Fitting a nanobody to the helices of a cellobiose transport protein

How can a binder cover a helical surface that is greasy in one place and polar just beside it? The target, component IIA of a PTS family cellobiose porter, presents an aromatic ring and small nonpolar side chains next to serines and charged groups.

Target sequence: MEGIESVAFQIIASVGSARSYYIEAIQAAKQGQIKRAKEMVAEGEKEFIQGHHAHAGLIQKEAANESVHLNLILMHAEDQLMSAEGFKIVAEEFIDAYERFEKLESRLS

Starting nanobody: DVQLVESGGGLVQPGGSLRLSCAASGFTFSDYIMSWFRQAPGKEREFIGAISTSSGSTYYAVSEKGRFTISRDNSKNTLYLQMNSLRPEDTAVYYCAAVESLFFGTRPSDYDYWGQGTLVTVSS

Here is the predicted structure of the unmutated complex.
Amino acid sequence: MEGIESVAFQIIASVGSARSYYIEAIQAAKQGQIKRAKEMVAEGEKEFIQGHHAHAGLIQKEAANESVHLNLILMHAEDQLMSAEGFKIVAEEFIDAYERFEKLESRLS
Amino acid sequence: DVQLVESGGGLVQPGGSLRLSCAASGFTFSDYIMSWFRQAPGKEREFIGAISTSSGSTYYAVSEKGRFTISRDNSKNTLYLQMNSLRPEDTAVYYCAAVESLFFGTRPSDYDYWGQGTLVTVSS
């Protein structure tokens, strides 16, 4: 069975990737690349699912009375998971907003 | 001054193996998460895998699972990439990258320092 540090590393890598995809999607949308921005959110979701599955495995162990020893790296993995979930929502809202701006700007030209 | 210098690239036949090294200086190597990326002609820089600071925990891109192994030797300030069963599609410039932050991931923007790359060509 993988150690808790290895599981935490897996979570951080997956959800950190997802978070970066979402932030990059906002920047792509800001530059008018709406299709690219939506593709980046989709890629981030694929990465997020991997981290979420690893995290759910730890929750299942604790619910089954298996000891899960908390440490700073595992707490950081939790922080990154929550951050990635938040940035997905933010990215979707900004993409929608920038898409509306592009439509308005094209009518004003 | 932070430096990452990749070496070990070259021409190799399909099915062959190659081991890349990345020599690091200018920072406390054991405090950094290290990663390998590659960039094929006309493509974006692609994540291969990352390795933790001390435990040796690794994370690999799904597409590279099973053929590539990342390791590090903190006493030599060196990161390694062992590549087996090489294919023409593996032809690329290979880069090592480093980040001290725990905000690492699979995107180039997640890393603070980069080497200049070493070319690997897989061809008959």

Numbering runs sequentially along each chain, not by an antibody scheme. All structures and binding effects here are computed rather than measured.

At the start, the binder's CDR2 gathers around target Phe9, while CDR3 stretches from target His76 to Glu24. Each variant is made from, and compared with, the best design so far, called the incumbent.

What follows from changing Phe103 to Ser and Arg107 to Pro in CDR3? The variant scores far below the incumbent and is dropped. Phe103 lay against target His76 and Gln80, and Arg107 formed a salt bridge with target Glu24. No reliable pose emerges, but proline cannot supply that charge and may distort the loop.

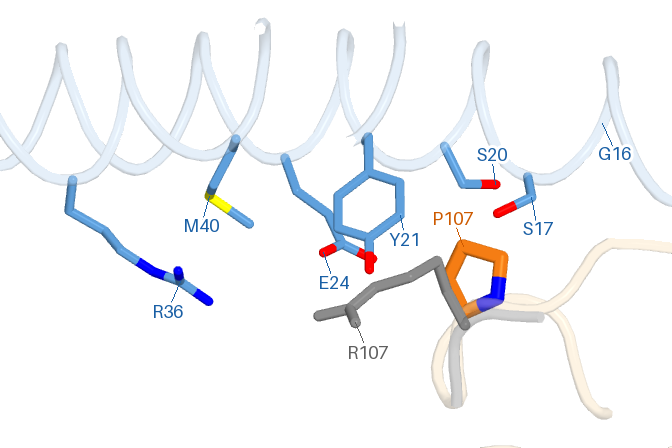
Arg107 to Pro, laid onto the earlier pose near target Tyr21 and Glu24, with the old side chain gray, the new orange and target residues blue. In every panel, a dashed line is a polar contact in that particular model; the text goes by what most predictions agree on, which may be fewer bonds.

How does Ala50 to Phe in CDR2 fare? It is strongly disfavored by the calculation. Alanine only grazed target Phe9, and the variant cannot be placed with confidence, suggesting too little room for another ring.

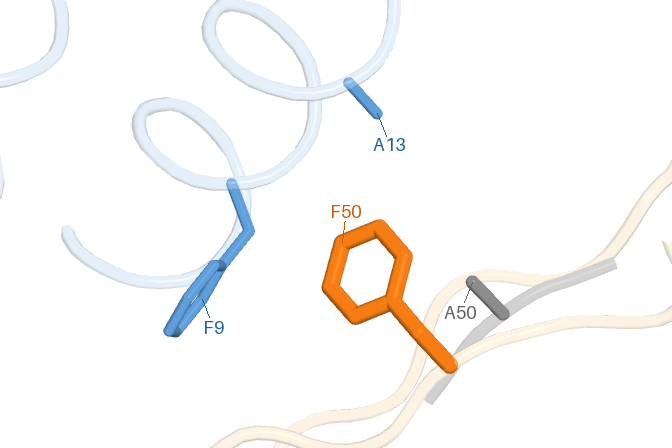
Ala50 to Phe beside target Phe9 and Ala13.

What about Ile33 to Glu in CDR1 with Ser52 to Thr in CDR2? The pair ranks far lower. Both original residues rested on target Phe9, and the new arrangement is uncertain. Burying a carboxylate there could be costly, though threonine may share the blame.

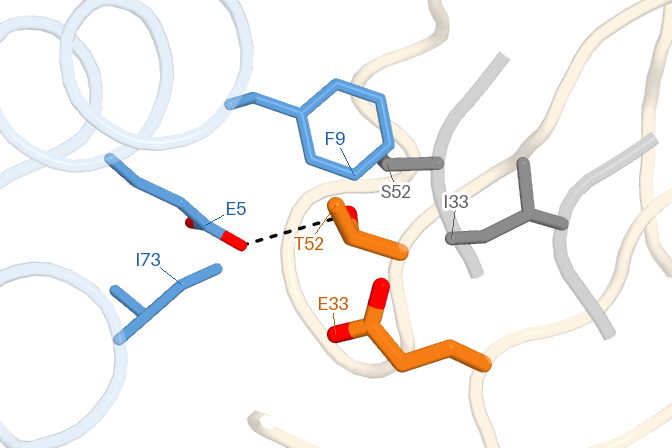
Ile33 to Glu and Ser52 to Thr near target Glu5, Phe9 and Ile73.

What do Arg107 to Gln and Ser109 to Asp do in CDR3? They are predicted to weaken binding. Both original side chains engaged target Glu24. No dependable structure results, but removing a positive charge and adding a negative one beside glutamate plausibly trades attraction for repulsion.

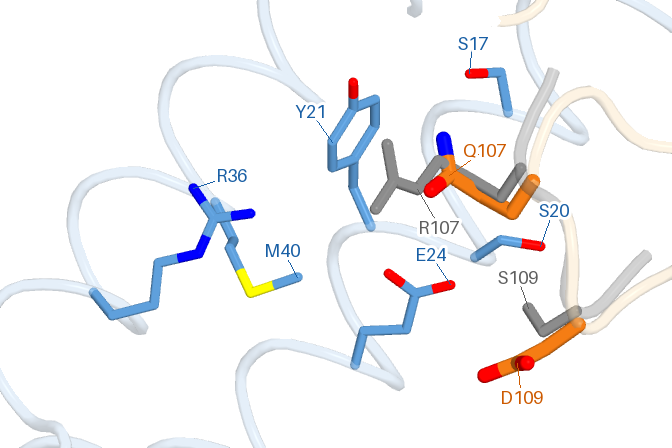
Arg107 to Gln and Ser109 to Asp, laid onto the earlier pose near target Glu24.

What if Phe103 to Ser is the only mutation? The variant scores above the incumbent and takes its place. The ring's packing on target His76 and Gln80 gives way to light contact with those residues and Arg19, which does not explain the gain. The comparison does implicate Pro107 in the first variant's decline.

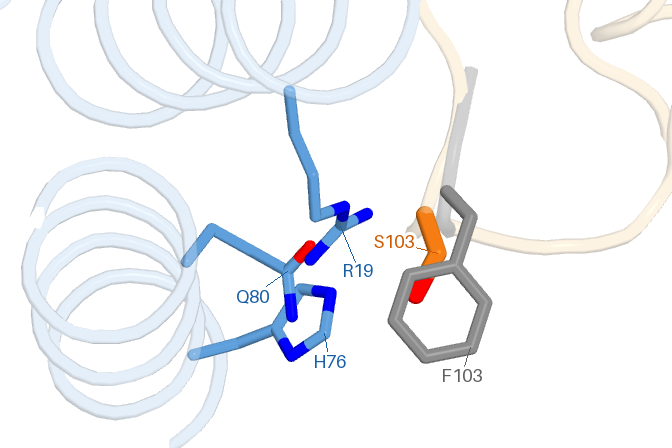
Phe103 to Ser near target Arg19, His76 and Gln80.

What is the effect of Phe104 to Tyr, next along CDR3? It is computed to be unfavorable. Tyrosine keeps the ring against target Phe9, Ile12 and Ala13 and adds a hydrogen bond to the Phe9 backbone. In this setting, that bond may not repay stripping water from the hydroxyl.

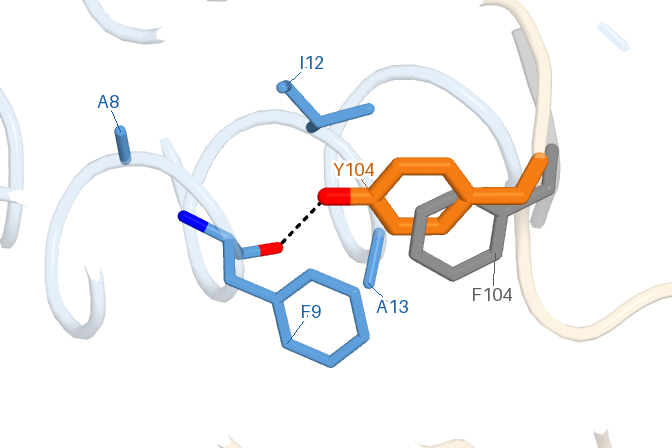
Phe104 to Tyr beside target Phe9, Ile12 and Ala13.

Where do Tyr59 to Arg in CDR2 and Arg107 to Gly leave the design? It ranks much lower. Tyr59 covered target Phe9, Gln10, Ala13 and Ser14 and hydrogen-bonded to Glu47 and Gln50, while binder Arg107 spanned target Ser20, Tyr21 and Glu24. Disturbing both patches may explain why no credible pose remains.

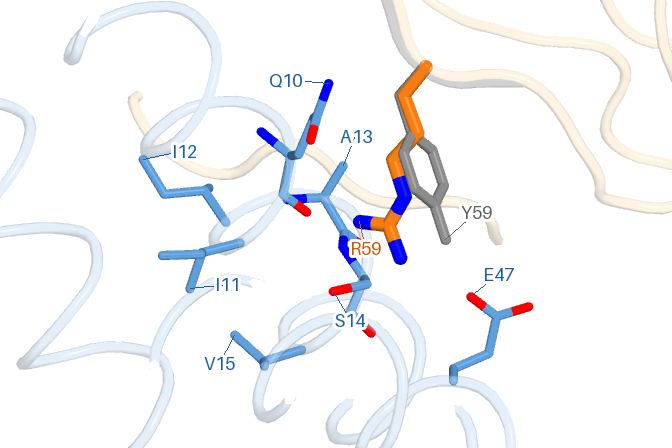
Tyr59 to Arg, laid onto the earlier pose near target Gln10, Ser14 and Glu47.

What happens with Gly105 to Tyr in CDR3? Binding is predicted to weaken sharply. Glycine skimmed target Ala13, Gly16 and Ser17, and the variant has no trustworthy placement. The loop probably passes too near the helix to accommodate a ring.

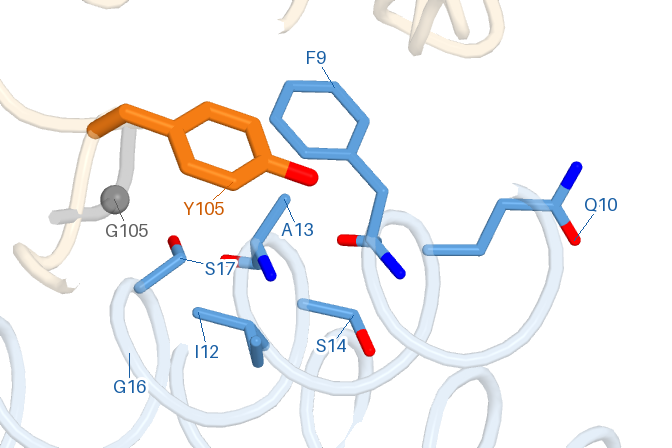
Gly105 to Tyr, laid onto the earlier pose near target Ala13, Gly16 and Ser17.

How do Ser57 to Lys and Tyr59 to Val compare in CDR2? Together they score far below the incumbent. Ser57 sat against target Ser6 and Phe9, and the new contacts are unresolved. Valine lacks tyrosine's reach, and lysine brings charge toward a nonpolar patch, so either could be responsible.

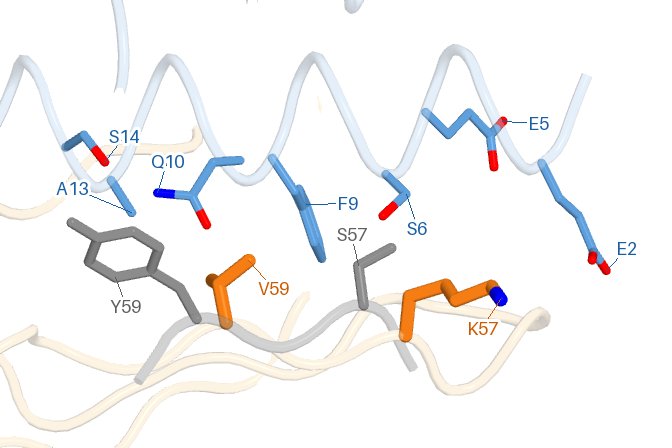
Ser57 to Lys and Tyr59 to Val near target Ser6, Phe9 and Gln10.

What of Leu102 to Ile with Ser103 to Glu in CDR3? The calculation disfavors them. Isoleucine retains leucine's packing and backbone hydrogen bond with target His76 but loses target Ile73, and glutamate gives up serine's faint contacts. Either loss might matter.

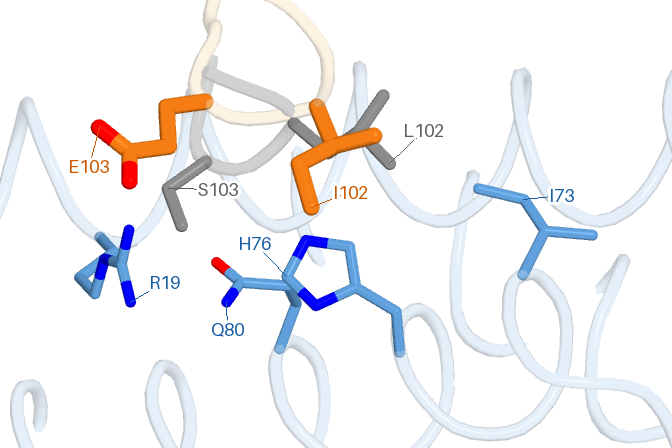
Leu102 to Ile and Ser103 to Glu near target Arg19, Ile73 and His76.

How does the design respond to Gly105 to Ala and Asp110 to Gly in CDR3? It ranks far lower, with no convincing pose. Removing aspartate forfeits a hydrogen bond to target Ser20, and even a methyl group at binder position 105 might crowd the helix. This variant cannot separate the two effects.

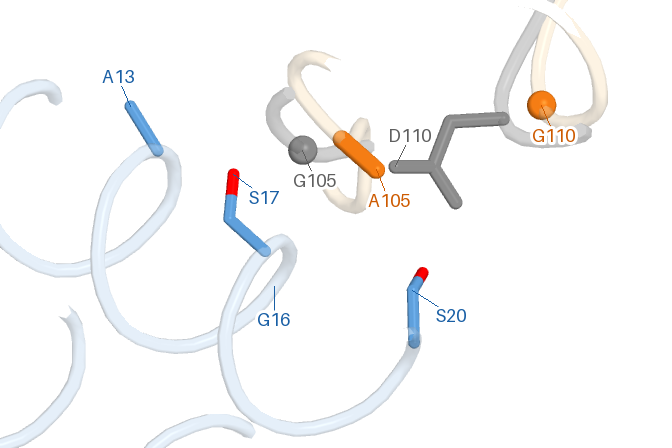
Gly105 to Ala and Asp110 to Gly near target Gly16, Ser17 and Ser20.

What results from combining Ser57 to Leu, Phe104 to Tyr and Asp110 to Gly? The trio is computed to be favorable and becomes the incumbent. Leu57 adds target Glu5 to serine's contacts with Ser6 and Phe9. Tyr104 again bonds to the backbone of target Phe9, while Gly110 merely brushes target Ser20.

Leucine's larger nonpolar surface is a plausible cause, since Tyr104 alone was disfavored, but no variant isolates it. The tolerance of Gly110 here also casts suspicion on Ala105 in the preceding variant.

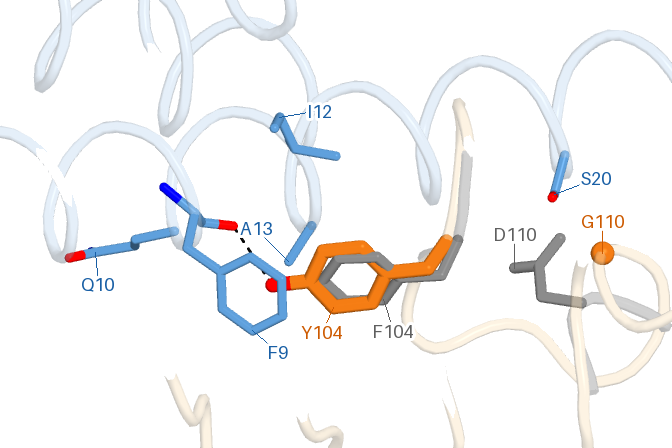
Phe104 to Tyr and Asp110 to Gly near target Phe9, Ala13 and Ser20.

What does Val99 to Ala do near the base of CDR3? It scores below the incumbent. Neither residue steadily touches the target, yet binder Leu102 shifts from target His76 to Phe9 and Ala13, and binder Tyr104 leaves Phe9. Valine may support the loop's shape.

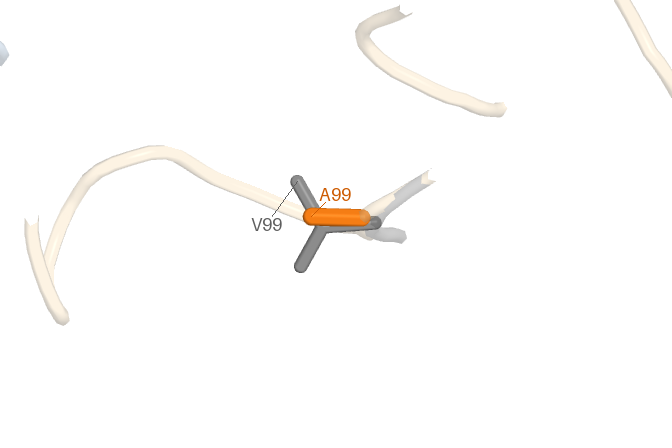
Val99 to Ala, with the old binder laid onto the new pose and no target residue close enough to draw.

How do Tyr59 to Leu and Leu102 to His fare? They rank about level with the incumbent, which stays. Leu59 keeps target Phe9 and Gln10 but loses Ala13; His102 keeps a backbone hydrogen bond to target Gln80 but loses His76. Tyrosine thus seems replaceable here, although the mutations could offset each other.

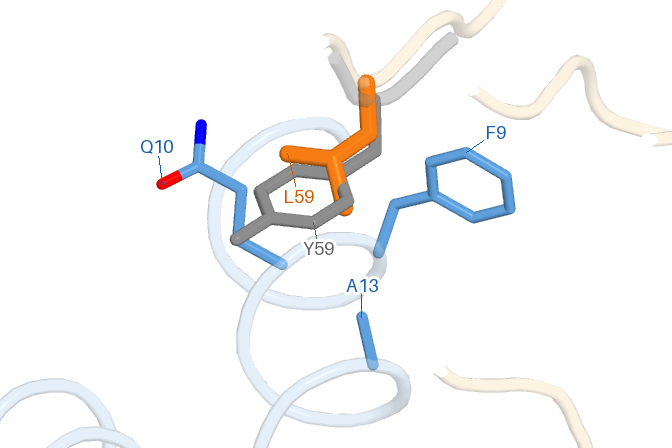
Tyr59 to Leu beside target Phe9, Gln10 and Ala13.

What comes of Ser103 to Phe and Tyr104 to Phe, which return both CDR3 positions to their starting residues? The pair is predicted to weaken binding. Phe103 rests on target Gln80, which serine only grazed, while Phe104 stays against target Phe9, Ile12 and Ala13 without tyrosine's hydrogen bond. The drop agrees with the earlier preference for Ser103, but the lost hydroxyl may also count in this background.

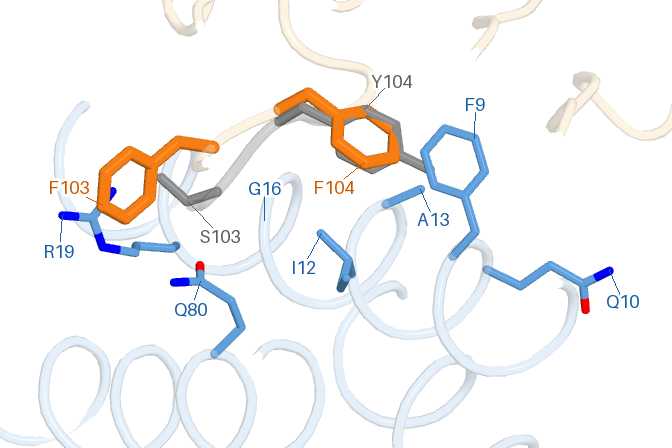
Ser103 to Phe and Tyr104 to Phe near target Phe9, Ile12, Arg19 and Gln80.

And Ser52 to Asn in CDR2? Predicted binding is essentially unchanged, and serine is retained. Both small polar residues lean on target Phe9, and the amide finds no additional partner.

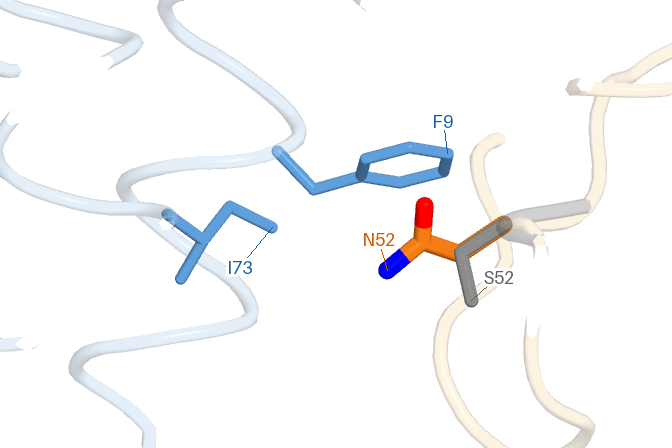
Ser52 to Asn near target Phe9 and Ile73.

What happens when Glu100 to Gln accompanies Ser103 to Phe in CDR3? The calculation favors this variant, and it becomes the incumbent. Neither residue at position 100 has a lasting contact with the target. Where serine brushed target Arg19 and Gln80, however, Phe103 now lies against target Arg19 and Phe87 and hydrogen-bonds to Arg19 through its own backbone.

The neighbors move too: binder Leu102 leaves target His76 for Phe9 and Ile12, and binder Tyr104 leaves target Phe9 for Ser20 and Ile23. Since Phe103 lost to serine in earlier settings, removing the charge at position 100 may permit a loop arrangement that gives the ring a better seat, though Gln100 is never tested alone.

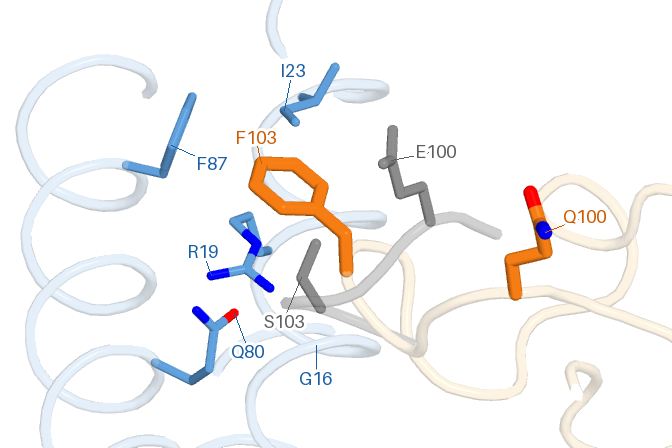
Glu100 to Gln and Ser103 to Phe, shown with target Arg19, Gln80 and Phe87.

How does Phe103 to Leu compare? It scores far below the incumbent. The backbone hydrogen bond to target Arg19 survives, but the packing against target Arg19 and Phe87 disappears, as does the backbone bond between binder Gly105 and target Gly16. In this arrangement, a flat aromatic ring seems to fit those neighbors better than a branched aliphatic chain.

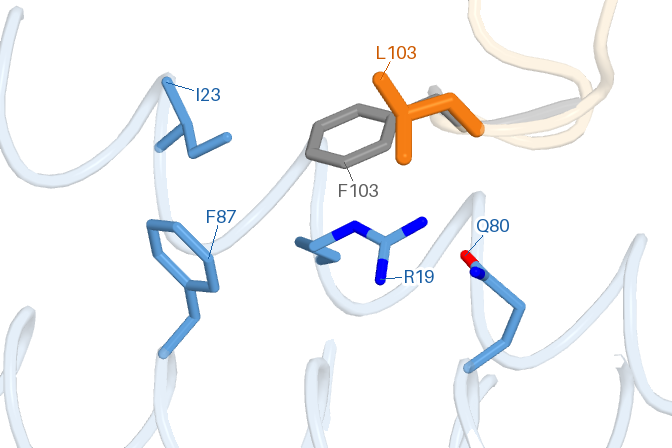
Phe103 to Leu near target Arg19, Ile23 and Phe87.

What about Asp31 to Leu in CDR1, Leu57 to Ile in CDR2 and Tyr104 to Phe in CDR3? The combination is computed to be strongly unfavorable. Position 31 has no steady partner before or after, and Ile57 keeps leucine's contacts with target Glu5, Ser6 and Phe9. The ring at 104 moves from target Ser20 and Ile23 back to Phe9, Ile12 and Ala13, and binder Leu102 loses that patch. Tyrosine may help hold the newer loop arrangement, but the three effects cannot be separated.

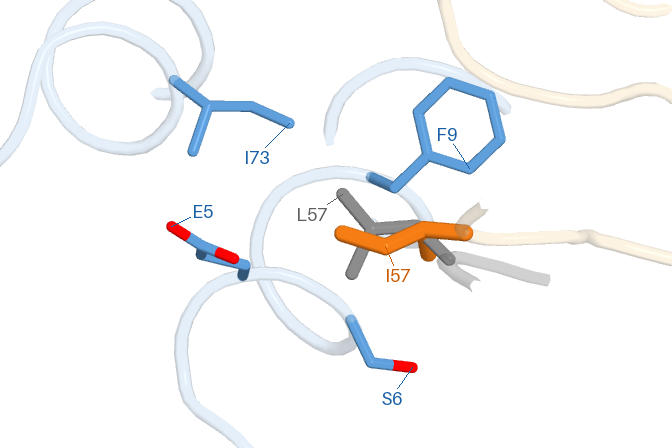
Leu57 to Ile near target Glu5, Ser6 and Phe9.

The best design overall carries Ser57 to Leu, Glu100 to Gln, Phe104 to Tyr and Asp110 to Gly, with position 103 back at its original phenylalanine. It ranks far above the starting nanobody, and its interface is predicted with moderate confidence.

Final nanobody: DVQLVESGGGLVQPGGSLRLSCAASGFTFSDYIMSWFRQAPGKEREFIGAISTSSGLTYYAVSEKGRFTISRDNSKNTLYLQMNSLRPEDTAVYYCAAVQSLFYGTRPSGYDYWGQGTLVTVSS

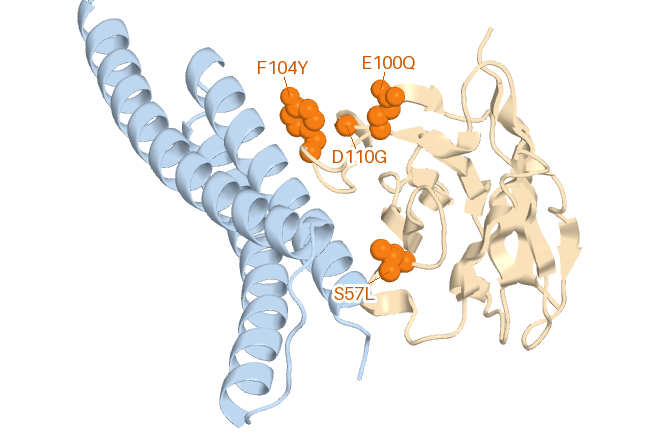
The whole final complex, with the target pale blue, the binder pale orange and the side chains that differ from the start as orange spheres.

What, then, does this target want from a binder? The predictions favor uncharged, largely nonpolar cover for target Phe9 and its neighbors: small residues at binder positions 50 and 52, leucine at 57 and 102, and tyrosine at 59, where leucine may also serve. With Gln100 present, they favor an aromatic ring at binder position 103 against target Arg19 and Phe87, and tyrosine at 104 beside target Ser20 and Ile23. Both preferences depend on the surrounding sequence. Toward the polar end, binder Gly105 lets the backbone approach target Gly16, binder Thr106 bonds to target Ser17, and binder Arg107 and Ser109 offer target Glu24 a positive charge and a hydroxyl.

The calculations argue against bulk at binder positions 50 and 105 and against shrinking Val99. With less certainty, because those mutations came in pairs, they also discourage placing charged side chains around target Phe9, giving up binder Arg107, or setting an acid opposite target Glu24.